The target is a galectin.

Target sequence: MCSLHHALSGMEEKDHKEKDGEYTGEIKGGLRPSMKLVVMGIINQKPKSIEVTVSRKPQEEETEADVGLHLKVTFTDKAIQRNARLDGKWGQGENTLSFFPFTAGEPFKMEIVCEHQQFRILVDGQPLCGFTHRLLPLASLTALRVIGDLQLTKVA

Starting binder sequence: PLRVEAVPNPDGSLTVVVRDADGEALVRDEHLDELHEFIFLRAVRRLSPRLLPAARRAIAEARRRRQ

Co-folded model of the target and the binder:
């Protein structure tokens, strides 16, 4: 009970000033199986890309943290690439996709469900793809970042 | 045939699901609030436009059961 409430509240925005489709927030206590990250927004009329990143929080003076999940949506290719960065090195990207769920100018709801063995990604309630965990422990994943060609309406 | 289910949650949101004949959930939202109902209906329309009237009825009925 308490850890679930803390996990959900860990998405509190500390710098809540919205700027052209950018969000950075903390996942307090890090990710655990059964947690879900929710990203809702309205896609711009002529979008190029949207990126969602779940990562470690960098130490002071470090430039880039390792990444447990990087989702990159490219609208011209109708592609969604998934990858991770371990010890500063990007791994093999995963691009398989049964459908492209994003439409320019339209709202969406993305859910990133943390399961024991994988992230499971749904858009508008429809299962889209999975991504087997590469960066462990999951509790080290304490940062969520969303950037791109959208207007964010909710991140939790 | 595809079936739409809508059930009220204690907090006033709805749990909505579209299932196929085998019971597999093709679309699911366990916390659908009123402001974002259109996202679910759009997913239903993309899956099967004929299902849209049943989806609207299921949502309306679930709202009445909230009292």
């Amino acid at each position: 009970m308490c850890s679930l409430h803390h996990a959900l509240s860990g998405m509190e925005e500390k710098d809540h000033k919205e700027k052209d489709g950018e969000y950075t927030g903390e996942i307090k206590g890090g990710l655990r199986p059964s947690m879900k990250l929710v990203v809702m927004g309205i896609i711009n009329q002529k979008p190029k890309s949207i990126e969602v990143t779940v990562s470690r929080k960098p130490q002071e003076e470090e430039t880039e943290a390792d990444v447990g999940l990087h989702l990159k949506v490219t609208f011209t290719d109708k592609a969604i690439q998934r990858n991770a960065r371990l010890d500063g090195k990007w791994g093999q990207g995963e691009n398989t996709l049964s459908f492209f769920p994003f439409t320019a100018g339209e709202p969406f709801k993305m859910e990133i469900v943390c399961e024991h063995q994988q992230f499971r990604i749904l858009v508008d309630g429809q299962p889209l793809c999975g991504f087997t965990h590469r960066l462990l422990p999951l509790a080290s994943l304490t940062a969520l970042r969303v950037i791109g060609d959208l207007q964010l309406t909710k991140v939790a | 045939p595809l079936r739409v289910e809508a059930v009220p949650n204690p907090d006033g949101s709805l749990t909505v699901v579209v299932r196929d004949a085998d019971g597999e959930a093709l679309v699911r939202d366990e916390h659908l609030d009123e402001l974002h109902e259109f996202i679910f209906l759009r997913a239903v329309r993309r899956l099967s436009p004929r299902l849209l009237p049943a989806a609207r009825r299921a949502i309306a009925e679930a709202r009445r059961r909230r009292q």

All structures and binding effects described here are computed, not measured, and these predictions may be mistaken.

What does R46E do in the binder's first helix?

Prediction: The modelled interface deteriorates. In the parent sequence, R46 forms salt bridges with the target's E106 and D124. The variant cannot be placed on the target with confidence, so its contacts are unknown. Glutamate reverses the charge facing these acidic residues, which probably turns attraction into repulsion.

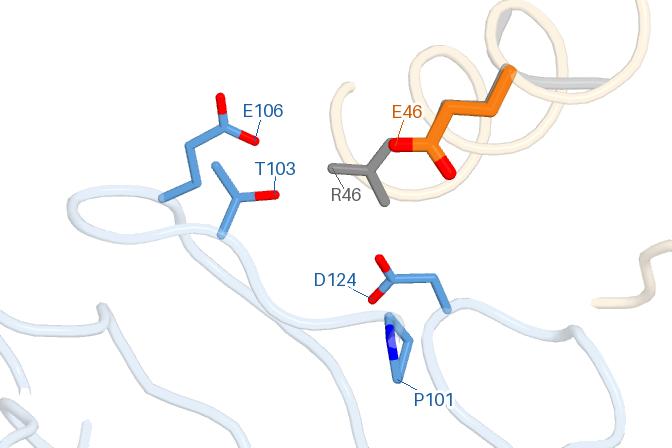
R46E, with the variant laid onto the earlier design's pose, showing the old side chain in gray, the new one in orange and target residues P101, T103, E106 and D124 in blue. In every panel, a dashed line is a polar contact in that particular model; a bond that most other predictions lack is treated as absent in the text.

How does an uncharged side chain fare at the same position, in R46M?

Prediction: The predicted effect is negative, and again no reliable binding pose emerges. Methionine is long and flexible like arginine, but it cannot form salt bridges with the target's E106 and D124. Since a neutral replacement also does worse, the positive charge itself seems to be useful here.

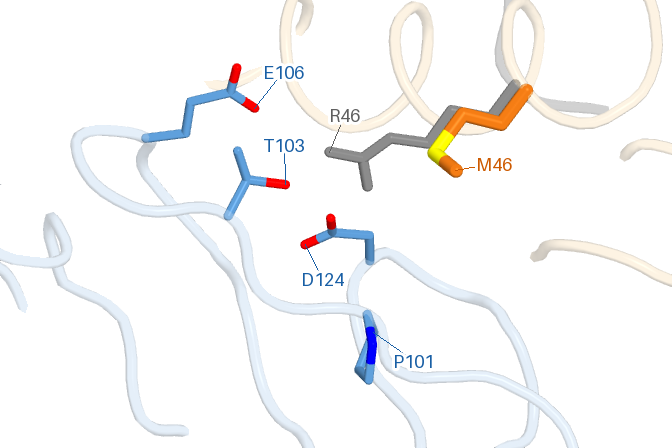
R46M near target residues P101, T103, E106 and D124, with the variant laid onto the earlier design's pose.

What follows from D29N, in the binder's third strand?

Prediction: This replacement has a negative predicted effect. D29 makes a salt bridge with the target's K109 while lying close to the like charge of the target's E111. Asparagine keeps roughly the same shape without the charge, and the variant's position on the target is uncertain. The attraction to the lysine may be worth more than any relief from the nearby glutamate.

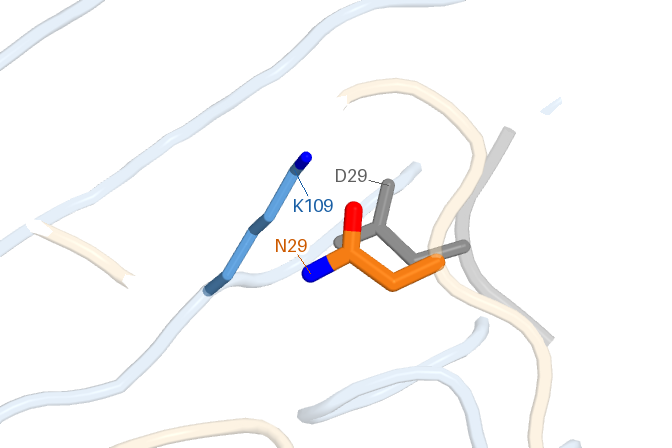
D29N near target residue K109, with the variant laid onto the earlier design's pose.

How does the interface respond to R42N in the binder's first helix?

Prediction: The predicted effect is roughly neutral, and the parent sequence is retained. R42 forms salt bridges with the target's E106 and D124 and a hydrogen bond to the backbone of its P107. A short, neutral asparagine cannot make those salt bridges, so the old contacts do not explain the lack of change. The variant also has no trustworthy pose, which makes it weak evidence that the arginine can be spared.

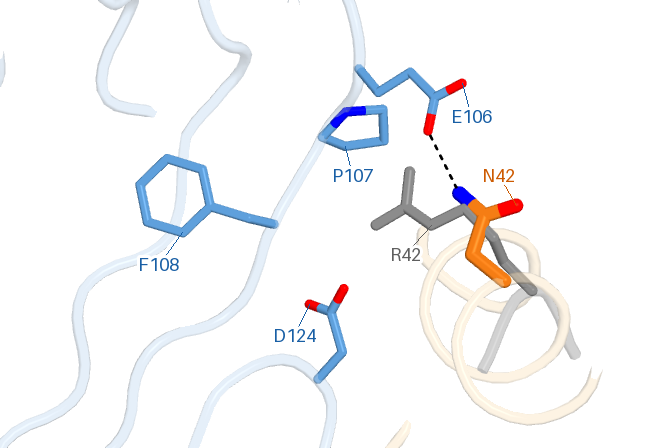
R42N with target residues E106, P107, F108 and D124.

What happens with H36S, earlier in the same helix?

Prediction: The modelled interface improves greatly. The histidine packs against the target's M40, whereas the serine only grazes M40 and K109. Elsewhere, the binder's I39 gains packing against the target's K109, and the binder's R46 gives up its salt bridge to the target's D124. A smaller side chain may let the helix settle more favorably against the target's strands, even though it makes less contact itself. H36S is carried forward into the parent sequence.

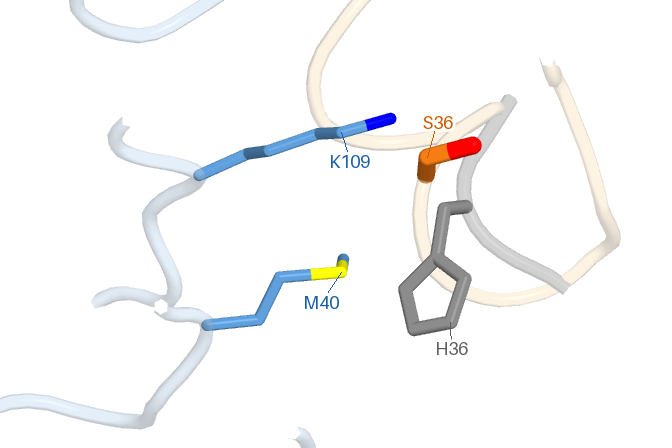
H36S with target residues M40 and K109.

What does an aromatic ring do at this position, in S36Y?

Prediction: The predicted effect is strongly negative. Tyrosine packs against the target's M40, which serine only brushes. However, the binder's I39 loses its packing on the target's P107, and the binder's R46 loses its salt bridge with the target's E106. As with histidine, a ring touching M40 goes with a poorer result, suggesting that bulk here disturbs the fit further along the helix.

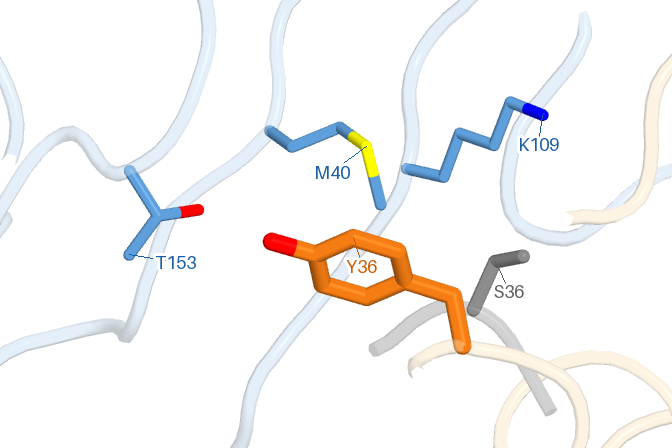
S36Y with target residues M40, K109 and T153.

How does the binder fare with R46H?

Prediction: The modelled interface deteriorates. In the current parent sequence, R46 still makes a salt bridge with the target's E106, but histidine holds no lasting contact with the target. It is shorter than arginine and mostly uncharged at neutral pH. Taken with the glutamate and methionine variants, this suggests that the position benefits from a positive charge on a long side chain.

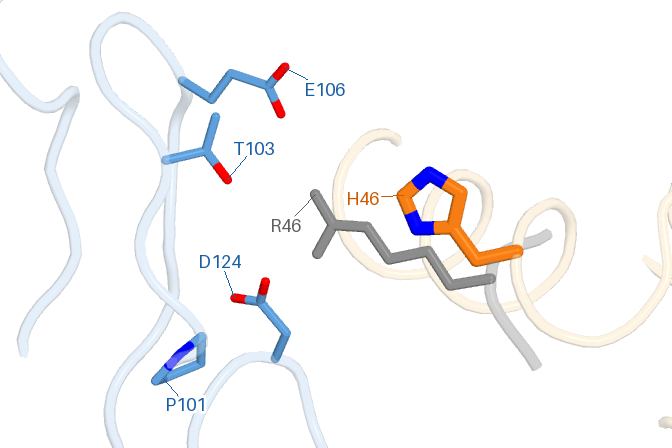
R46H with target residues P101, T103, E106 and D124.

What is the effect of I39W in the binder's first helix?

Prediction: The modelled interface deteriorates sharply. I39 nestles against the target's P107, F108, K109 and D124, and even charged residues such as these last two offer carbon atoms for packing. With tryptophan, the binder has no dependable pose. The large, rigid ring probably does not match a surface that suits the compact isoleucine.

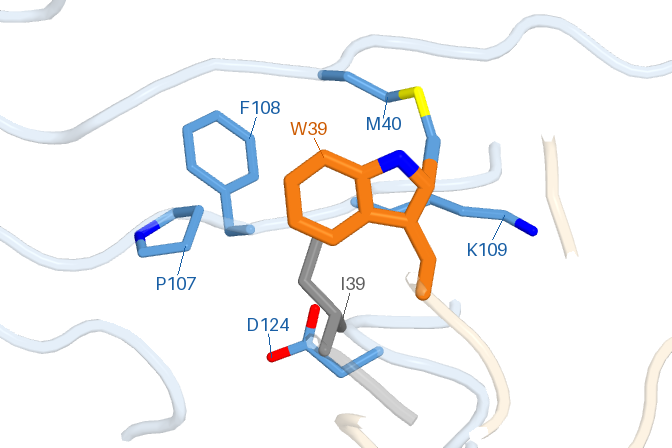
I39W with target residues M40, P107, F108, K109 and D124.

And what of I39L at the same site?

Prediction: Here too the predicted effect is strongly negative, and the pose is uncertain. Leucine has the same atoms as isoleucine and is similarly hydrophobic, but it branches one carbon further from the backbone. Size alone therefore cannot account for both results at this position. The target patch formed by P107, F108, K109 and D124 appears to select for isoleucine's particular shape.

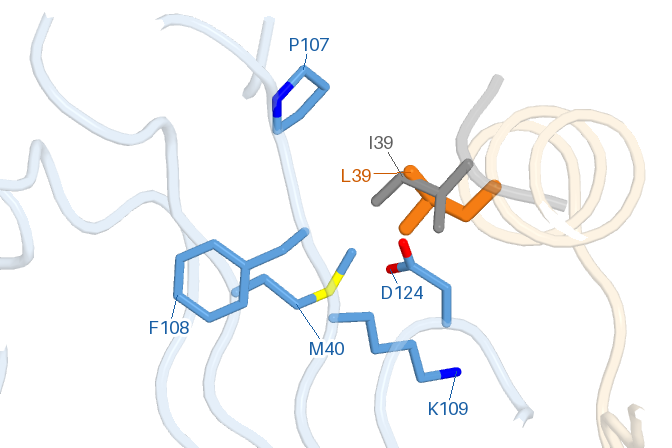
I39L with target residues M40, P107, F108, K109 and D124.

What does D29Q do in the binder's third strand?

Prediction: A large negative effect is predicted. D29 pairs with the target's K109 through a salt bridge, and the glutamine variant cannot be positioned reliably. Glutamine removes the charge and also lengthens the side chain. Both amides tried here do worse than aspartate, consistent with a role for its negative charge, although they were tested on different parent sequences and cannot be compared directly.

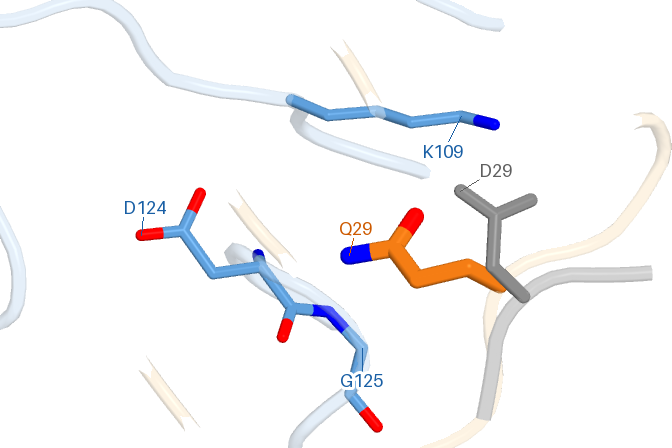
D29Q near target residues K109, D124 and G125, with the variant laid onto the earlier design's pose.

How does S36F play out in the binder's first helix?

Prediction: The modelled interface deteriorates greatly. Serine makes only slight contact with the target's M40 and K109, and with phenylalanine in its place no convincing pose is found. Phenylalanine lacks tyrosine's hydroxyl, so that group is unlikely to be the sole problem with an aromatic residue here. Histidine, tyrosine and phenylalanine all fall well short of serine, which points to limited room.

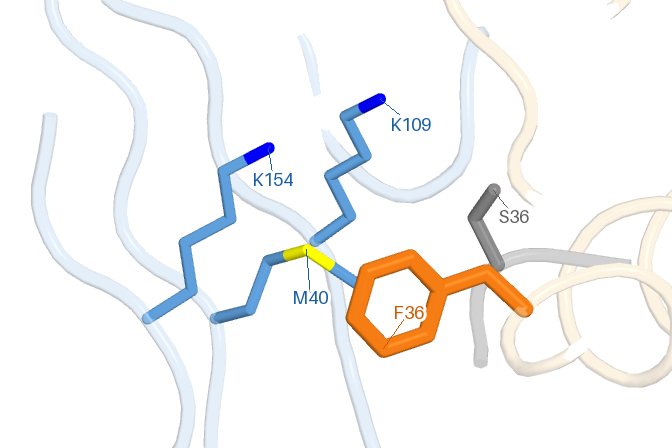
S36F near target residues M40, K109 and K154, with the variant laid onto the earlier design's pose.

What comes of R28N, in the binder's third strand?

Prediction: The predicted effect is negative. Both arginine and asparagine make a backbone-to-backbone hydrogen bond with the target's G125, a contact that does not use the side chain. The neighboring binder residue V27, however, loses its packing against the target's Q126. Arginine may help hold this strand in place through its length or its charge.

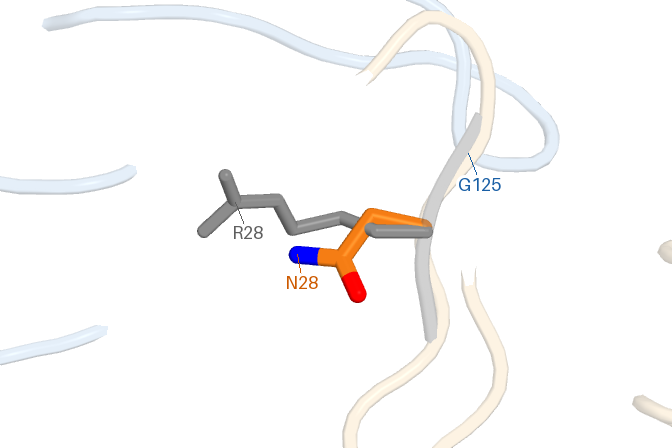
R28N with target residue G125, the old binder laid onto the new pose.

What happens when E30Y is made in the loop after that strand?

Prediction: The modelled interface deteriorates markedly. E30 only just reaches the target's K36, and the tyrosine variant has no well-defined place on the target. So light a contact does not readily explain so large a loss. The negative charge may matter near the lysine even without a close pairing, or the ring may be hard for the loop to accommodate.

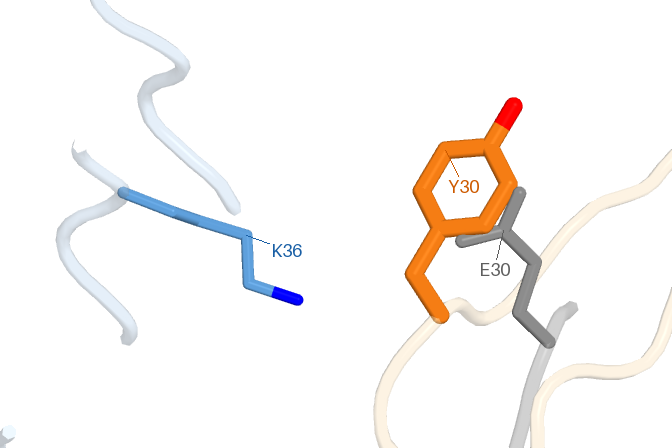
E30Y with target residue K36.

How does the charge reversal R28E affect the binder?

Prediction: Its predicted effect is negative. The backbone hydrogen bond to the target's G125 persists, as it does with asparagine, so the contacts give no clear cause. Both replacements shorten the side chain and remove its positive charge, and either change could be responsible. Keeping a backbone contact evidently does not guarantee that the side chain is interchangeable.

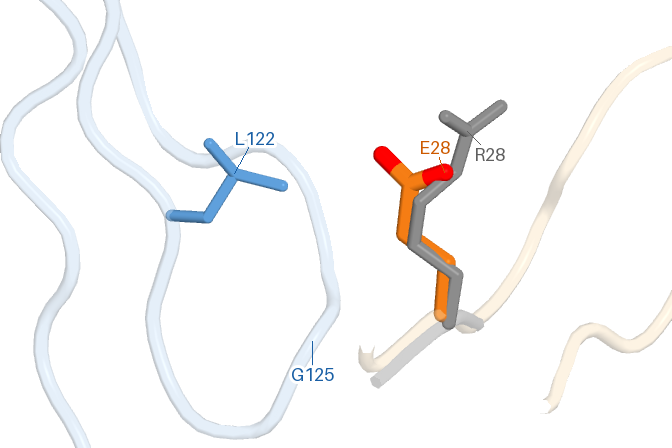
R28E with target residues L122 and G125.

What does E30S do in the binder's loop?

Prediction: The modelled interface deteriorates. Serine makes a hydrogen bond to the target's K36, which the glutamate scarcely touches, yet the variant does worse overall. Serine and tyrosine differ widely in size, but both remove the negative charge. One reading is that electrostatic attraction near this lysine counts for more than a neutral hydrogen bond.

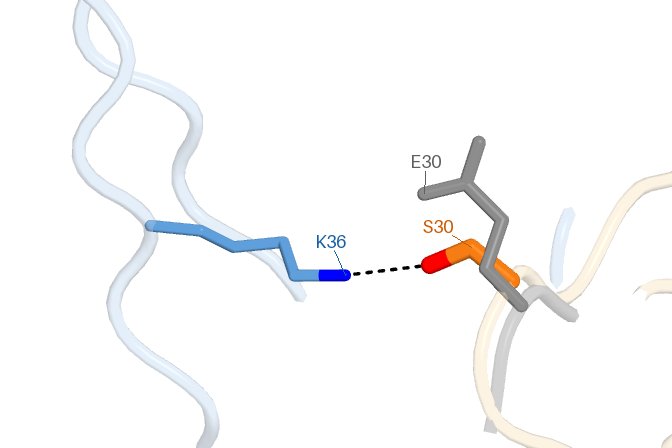
E30S with target residue K36.

What is the result of L35Y in the binder's first helix?

Prediction: The predicted effect is strongly negative. Leucine packs against the target's M40, while tyrosine makes only glancing contact with it despite being larger. A branched aliphatic side chain probably fits the methionine better than a flat ring with a polar tip. Extra size adds little if the side chain cannot lie against the surface.

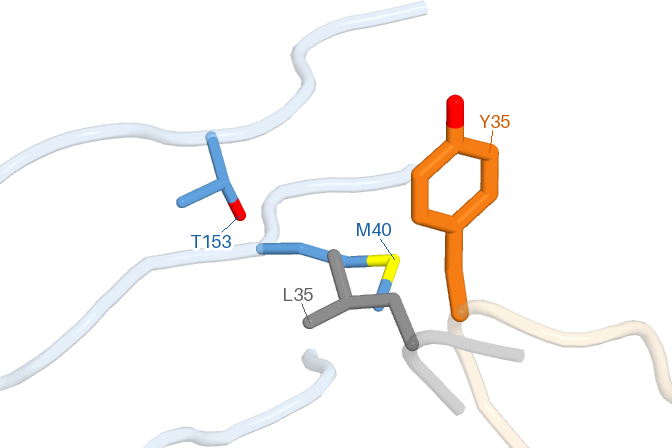
L35Y with target residues M40 and T153.

How does H31D fare in the loop leading toward that helix?

Prediction: The modelled interface improves. Histidine only skims the target's K109 and K154, whereas aspartate forms a salt bridge with K109. The new charge also lies close to the target's acidic E111, but attraction to the lysine appears to outweigh that repulsion. This agrees with the preference for acidic residues at binder positions 29 and 30. The parent sequence now carries H36S+H31D.

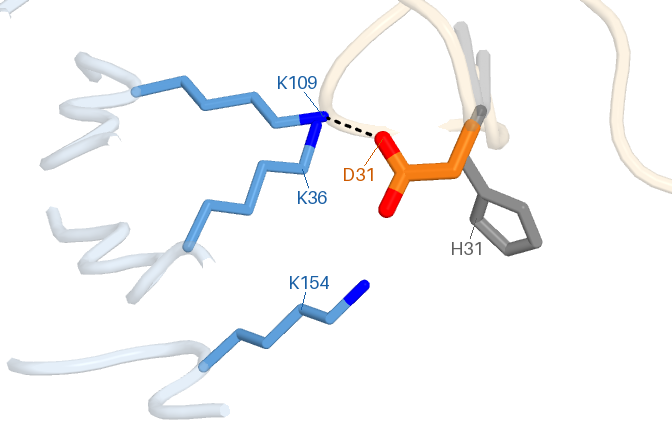
H31D with target residues K36, K109 and K154.

What does E34A do near the start of the binder's first helix?

Prediction: The predicted effect is positive. Neither glutamate nor alanine keeps a steady contact with the target, so the benefit seems indirect. The binder's R28 gains a salt bridge with the target's E111, though it also approaches the like charge of the target's K36, and the binder's E30 comes near E111. Alanine favors helices and removes a charge from an acidic stretch of the binder, which may let the neighboring loop and strand settle differently. E34A is carried forward.

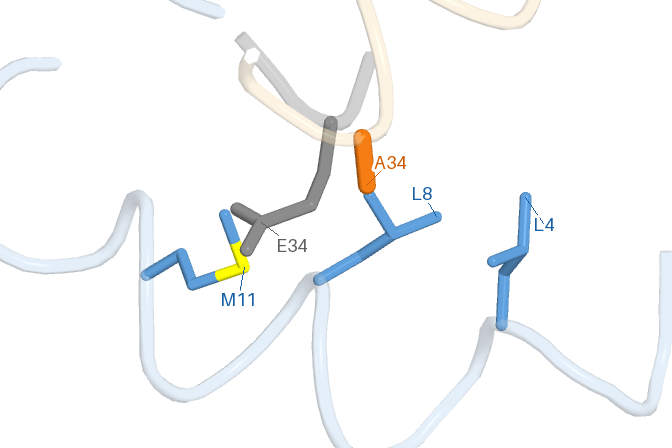
E34A with target residues L4, L8 and M11, the old binder laid onto the new pose.

The best design overall is H36S+H31D+E34A. Its predicted binding is far better than that of the starting sequence, and its interface is modelled with confidence.

Final binder sequence: PLRVEAVPNPDGSLTVVVRDADGEALVRDEDLDALSEFIFLRAVRRLSPRLLPAARRAIAEARRRRQ

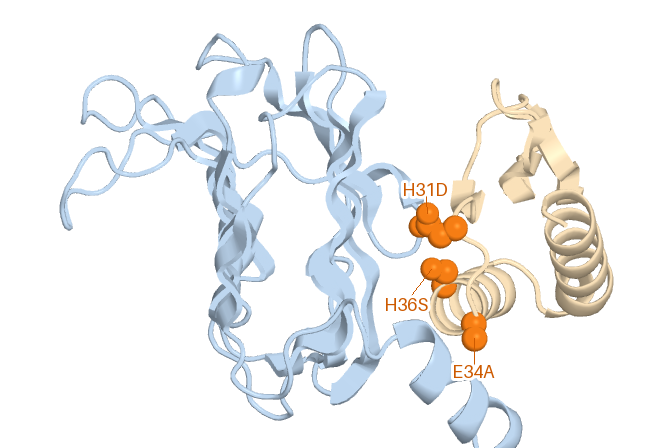
The whole final complex, with the target in pale blue, the binder in pale orange and the side chains that differ from the start as orange spheres.

On this target, the predictions favor a binder helix with closely fitted hydrophobic side chains. In the final model, the binder's L35 packs on the target's L8 and M40, its F38 on P107, and its I39 on P107, F108, K109 and D124. Between them, a small residue is preferred at binder position 36, where serine now hydrogen bonds to the target's K109. Rings at positions 35, 36 and 39 are best avoided, and even leucine is a poor substitute for I39.

The predictions also favor matching the target's charges. Acidic E30 and D31 in the binder's loop form salt bridges with the target's K36, and D31 also pairs with K109, although both lie near the target's E111. The binder's R28 pairs with E111, packs on the target's L122 and G125, and keeps its backbone hydrogen bond to G125, against which the binder's V27 also rests. The binder's R42 meets the target's acidic E106 and D124, though its one replacement leaves its importance unsettled. The binder's D29 and R46 are not among the final contacts, but every replacement tried for them does worse. The modelled preference is thus to avoid removing or reversing the charges at binder positions 28, 29, 30 and 46, and to use alanine rather than glutamate at position 34.